# A nanobody against a lipocalin family protein from Psychroserpens algicola

The surface this nanobody covers is a stretch of β-strands rich in isoleucine and phenylalanine, bordered by loops that carry aspartate and glutamate. Every structure and every effect on binding described here comes from a computer prediction, and none is measured.

Target sequence: MKTIKHLGLLVLALLTINCSGDDDNNSDGELTVRELLISGKWYNESVTPGSYTDCEKMSYIQFSNNGTFTIENFEIVAGNCESFGINTASFTLTNNTDITISFEGDTINAEIISITENLLTINTDNDETVVFDKIEG

Starting nanobody: EVQLVESGGGLVQAGGSLGLSCSASGLDFDSYAMGWYRQAPGKQREFVARISRSGITYYADTVKGRFTISRDNAKNTVYLQMNSLKPEDTAVYYCSSFYIFSPAYWGQGTLVTVSS

Residues are numbered sequentially along each chain, with no antibody numbering scheme. Substitutions are always in the binder, and each variant is compared with the baseline, the best design up to that point.

## Y99A/I100W

What happens when one CDR3 side chain shrinks and its neighbor grows? The variant is a far poorer predicted binder. Binder Tyr99 packs against target Ile108 and Thr124 and hydrogen-bonds to Asp125 and Asn126, whereas alanine makes no lasting contact. Tryptophan gives up the isoleucine's contacts with target Phe69, Ile71 and Phe103, and the pose shifts. Either substitution could be responsible.

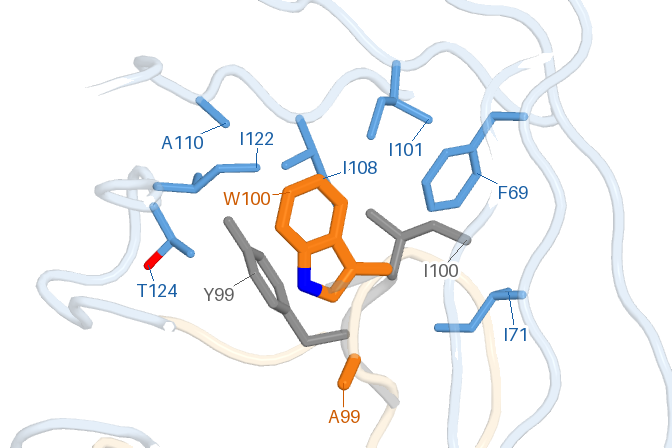
Y99A/I100W near target Phe69, Ile108 and Thr124, with old side chains gray, new ones orange and target residues blue. These views use one predicted model apiece and draw its polar contacts as dashes; some don't hold up in repeat predictions, and the text doesn't count them.

## F98I/Y99M

Can aliphatic side chains replace two CDR3 rings? The pair is expected to reduce affinity. Isoleucine loses the phenylalanine's contact with target Phe103. Methionine only grazes the target and lacks the tyrosine's hydroxyl, so the lost hydrogen bonds to the Asp125–Asn126 loop may contribute.

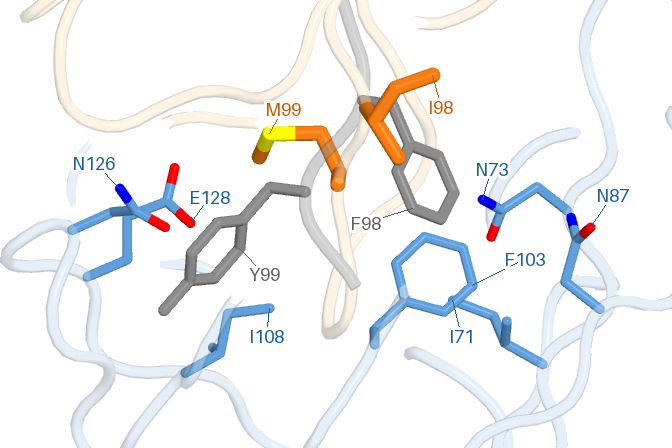
F98I/Y99M with target Phe103, Ile108 and Asn126.

## S52N/R53K

How do two conservative CDR2 substitutions fare? They come out behind in the prediction. Asparagine keeps the serine's hydrogen bond to target Asp106 and adds one to the Glu104 backbone. Lysine, however, loses the arginine's contacts with target Thr107, Ile108 and Asp125, suggesting that positive charge alone cannot replace the broad guanidinium group.

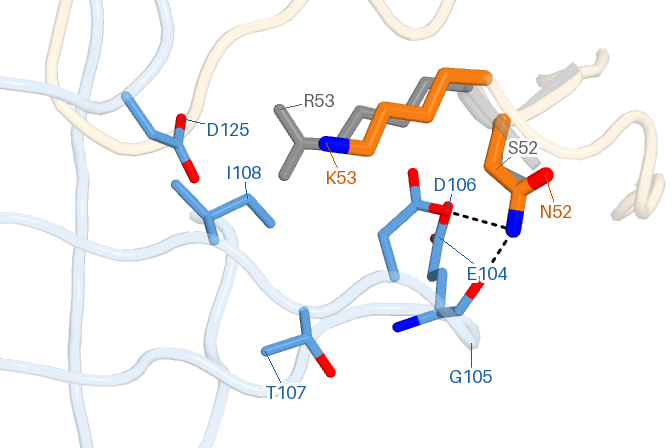
S52N/R53K with target Glu104, Asp106, Ile108 and Asp125.

## S52R/F98M

What about arginine in CDR2 with methionine in CDR3? This is predicted to be severely damaging. The baseline's serine hydrogen-bonds to target Asp106 and its phenylalanine touches Phe103, but the variant finds no reliable pose, so contacts cannot explain the result.

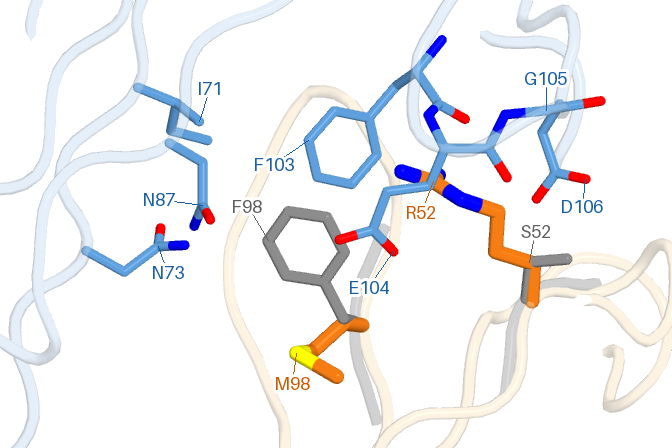
S52R/F98M laid onto the baseline's pose, near target Phe103 and Asp106.

## S54R/F101R

How does this acidic target receive arginines in CDR2 and CDR3? They are predicted to destabilize the complex greatly, and its arrangement becomes uncertain. In the baseline, binder Ser54 hydrogen-bonds to target Asp106, while binder Phe101 lies among target Phe69, Ile101, Ile108, Ala110 and Ile122. Burying a charge in that hydrophobic pocket is plausibly costly.

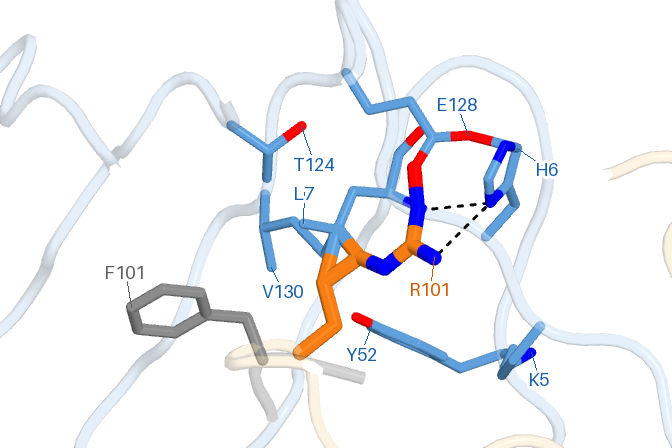
F101R with target Tyr52, Thr124 and Glu128.

## F101V

What does a small hydrophobic residue do at this CDR3 position? Affinity is expected to fall sharply. Valine touches only target Phe103 and abandons the pocket the ring fills. This substitution stands alone, so hydrophobicity without sufficient size appears inadequate.

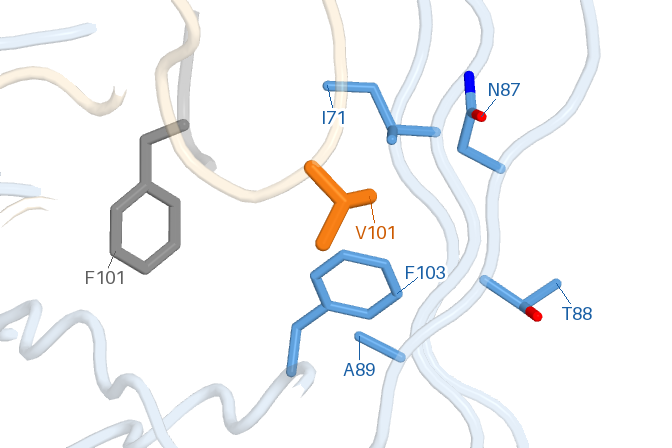
F101V with target Ile71, Asn87 and Phe103, the old binder laid onto the new pose.

## Y58K/P103R

What follows from basic residues at CDR2 position 58 and CDR3 position 103? The variant is a better predicted binder and becomes the baseline. Lysine trades the tyrosine's packing and backbone hydrogen bond at target Glu104 for a salt bridge. Arginine keeps the proline's contacts with target Tyr52 and Glu56, adding a salt bridge to Glu56 and a hydrogen bond to the Ser51 backbone. Charge pairing probably helps, though the credit cannot be divided.

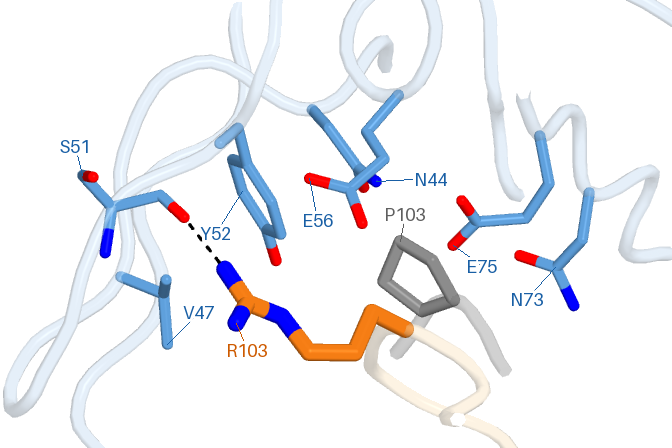
P103R with target Ser51, Tyr52 and Glu56.

## F101Y/S102I

How does CDR3 respond to moving a hydroxyl from position 102 to 101? The prediction puts this variant behind. Tyrosine lies outside the pocket, against target Ile71, Asn73, Asn87 and Phe103, perhaps because its hydroxyl resists burial. Isoleucine touches target Val130 but loses the serine's hydrogen bond to Glu128.

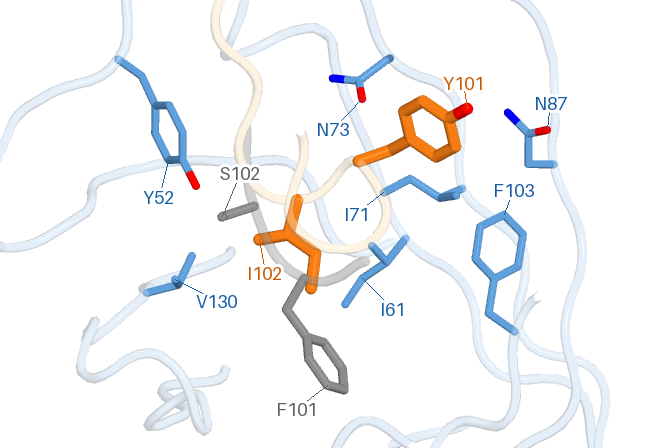
F101Y/S102I with target Ile71, Asn73 and Val130, the old binder laid onto the new pose.

## I100V/F101E

What if CDR3 presents valine and glutamate? The pair is expected to reduce affinity greatly. Valine retains most of the isoleucine's packing, while glutamate keeps only target Ile101 and Ile122 from the ring's partners. A carboxylate in hydrophobic surroundings is the likelier cause.

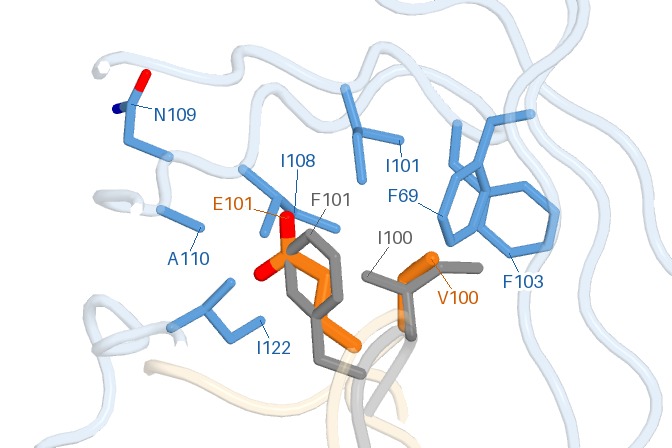
I100V/F101E with target Phe69, Ile101 and Ile122.

## R103Y/A104I

Can the end of CDR3 take more hydrophobic residues? They are predicted to be tolerated, and the baseline stays. Tyrosine packs on target Tyr52 and Glu56 without the arginine's salt bridge, and isoleucine reaches Asn73, where alanine hardly meets the target. Either the new packing compensates or that salt bridge matters little.

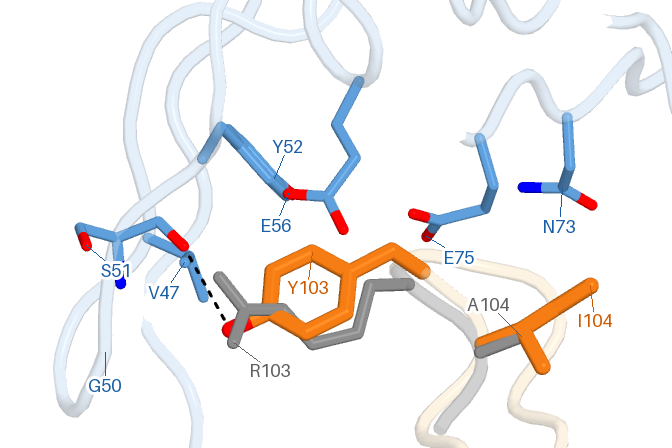
R103Y/A104I with target Tyr52, Glu56 and Asn73.

## S54D/F101M

How do aspartate in CDR2 and methionine in CDR3 perform? Together they are predicted to destabilize the complex. Aspartate replaces the serine's hydrogen bonds to target Gly105 and Asp106 with a negative charge beside Asp106. Methionine stays in the pocket but misses target Ile61, Ile108 and Thr124. Both repulsion and looser packing may contribute.

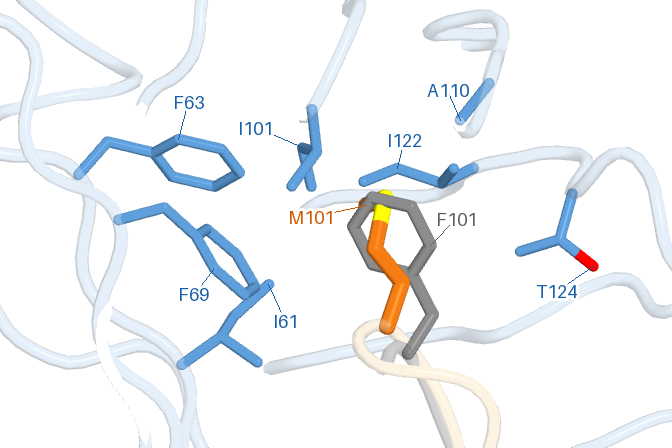
F101M with target Ile61, Phe69, Ile122 and Thr124.

## S31N

What does an amide do in CDR1? Predicted affinity is essentially unchanged, so the baseline stands. Asparagine rests against target Asn126 as serine does, without adding a hydrogen bond.

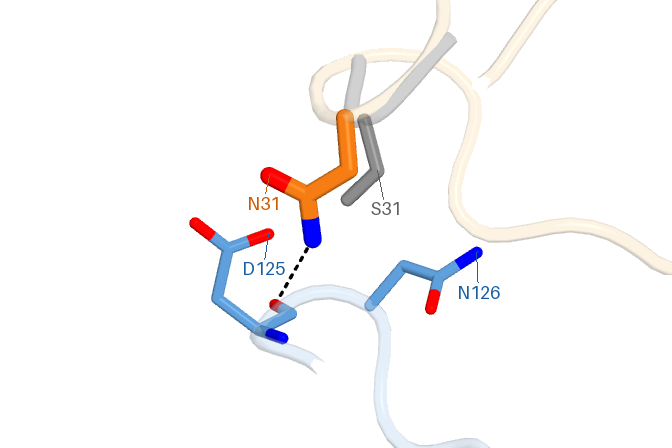
S31N with target Asp125 and Asn126.

## S31M/A104N

What about methionine in CDR1 with asparagine in CDR3? The variant comes out level in the prediction and is not kept. Methionine extends the serine's contact with target Asn126 to Asp125, and asparagine, like alanine, merely brushes the target. Both positions seem peripheral.

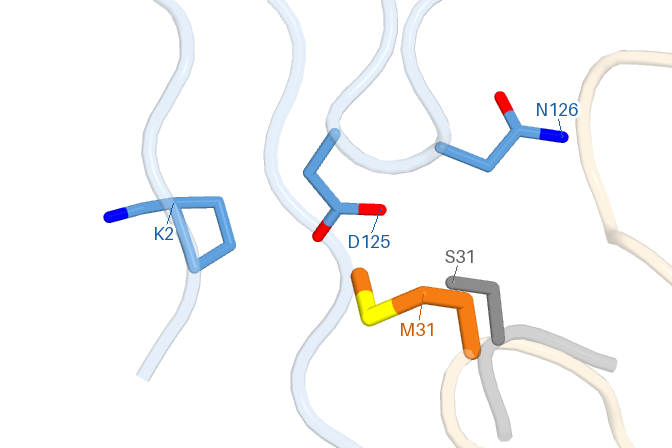
S31M with target Asp125 and Asn126.

## F101L/S102F

Can the CDR3 ring move one position along? The result is a much poorer predicted binder. Leucine retains only target Phe69 and Ile101 in the pocket. The new phenylalanine touches target Phe132 but cannot make the serine's hydrogen bond to Glu128. Binder Arg53 also loses its salt bridge to target Asp125, so the disturbance extends into CDR2.

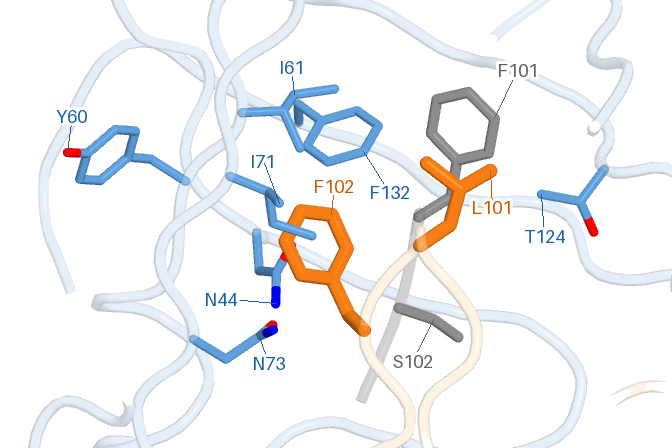
F101L/S102F with target Ile61, Thr124 and Phe132.

## S102Y

What does tyrosine alone do at this CDR3 position? It is predicted to be damaging. It preserves a hydrogen bond to target Glu128 and adds packing on Tyr52 and Val130, yet binder Ser31, Arg53 and Tyr99 each lose contact elsewhere. Its bulk may displace the binder, consistent with the other large residues tried here.

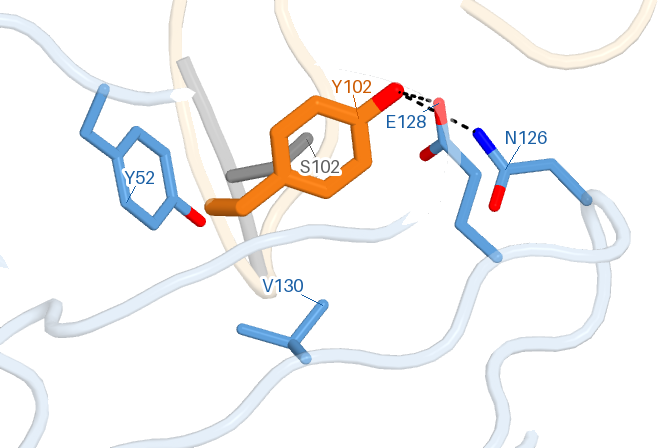
S102Y with target Tyr52, Glu128 and Val130.

## F98L

How does leucine compare with phenylalanine at the start of CDR3? It is expected to enhance affinity and is carried forward. Leucine still packs on target Phe103. Binder Arg50, Ser52 and Lys58 gain packing on target Phe103, Asp106 and Glu104, respectively, while some hydrogen bonds elsewhere disappear. Leucine's shape may let CDR2 settle differently. Isoleucine and methionine were tried only with other substitutions, so they offer no clean comparison.

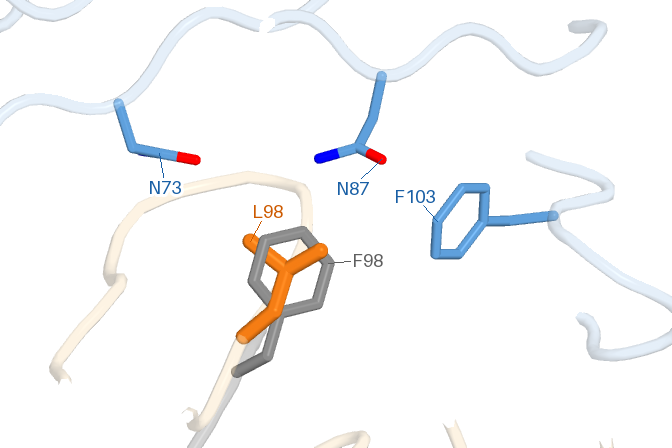
F98L with target Asn73, Asn87 and Phe103.

## F101W

How does the pocket receive a larger CDR3 ring? Tryptophan comes out behind in the prediction. It keeps the phenylalanine's contacts, adds target Ile61 and Phe63, and hydrogen-bonds to the Asn109 backbone. However, the CDR2 packing that arrived with F98L disappears, so the extra bulk may alter how the binder sits.

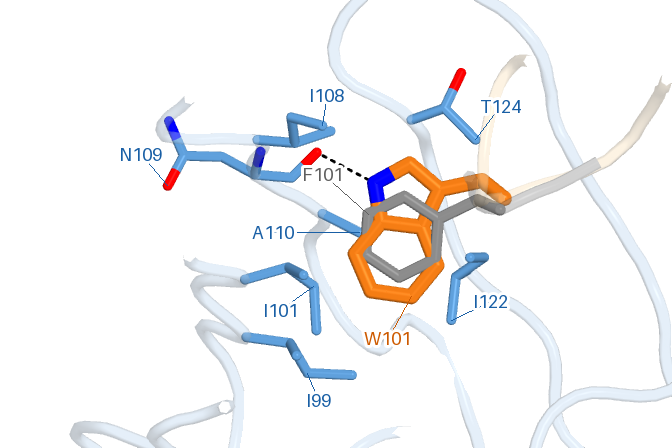
F101W with target Ile99, Asn109 and Ile122.

## S52T/I56S

What do threonine and serine bring to CDR2? The pair is predicted to be advantageous and becomes the baseline. Threonine, larger than serine by a methyl group, packs on target Glu104 as well as Asp106. Serine at 56 keeps the isoleucine's contact with target Gly105 while presenting less hydrophobic surface to a polar loop. Either could account for the gain.

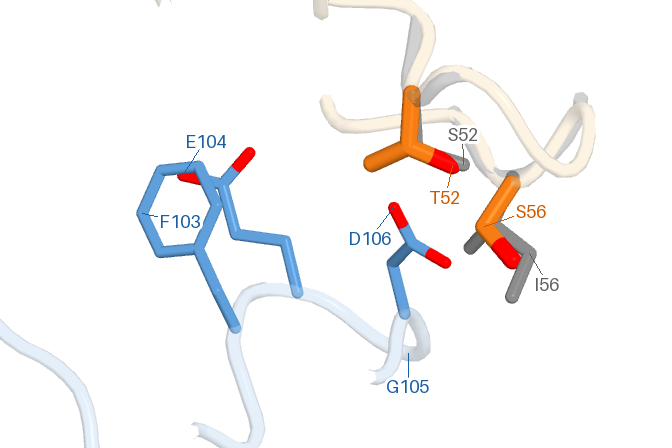
S52T/I56S with target Glu104, Gly105 and Asp106.

## The resulting design

The best design carries S52T/I56S/Y58K/F98L/P103R. It is a far better predicted binder than the starting nanobody, and its interface is modelled with confidence.

Final nanobody: EVQLVESGGGLVQAGGSLGLSCSASGLDFDSYAMGWYRQAPGKQREFVARITRSGSTKYADTVKGRFTISRDNAKNTVYLQMNSLKPEDTAVYYCSSLYIFSRAYWGQGTLVTVSS

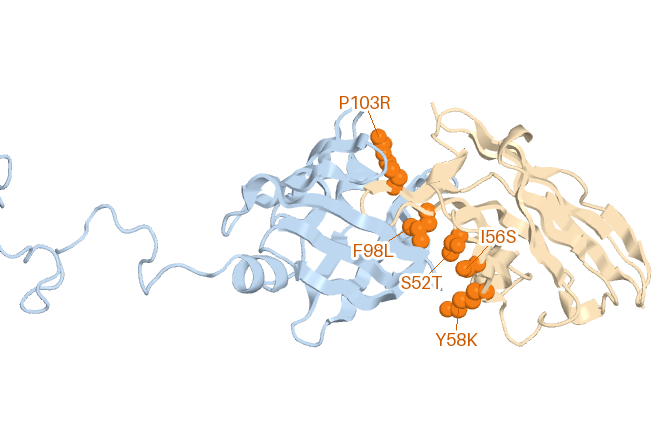
The whole final complex, with the target pale blue, the binder pale orange and side chains that differ from the start as orange spheres.

## What this target wants

The predictions favor a hydrophobic CDR3 core. Binder Phe101 fills the pocket around target Phe69, Ile101, Ile108 and Ile122, and every variant replacing it falls behind, whether with a smaller, larger or charged residue. Binder Ile100 packs alongside, Leu98 meets target Phe103, and Tyr99 combines packing with hydrogen bonds to the target's Asp125–Asn126 loop.

Around that core, the predictions favor basic and small polar side chains. Binder Arg50 and Lys58 pair with target Glu104, and Arg53 with Asp106 and Asp125. Binder Thr52, Ser54 and Ser56 fit against the target's Glu104–Asp106 loop. Binder Arg103 ends up paired with target Glu128, although a variant with tyrosine there is tolerated, and positions 31 and 104 appear permissive.

The predictions argue against charge in the pocket, bulk at binder position 102, removal of the Tyr99 ring and, more tentatively, an acid beside target Asp106. Added contacts at one position are not enough if the rest of the modelled interface loosens.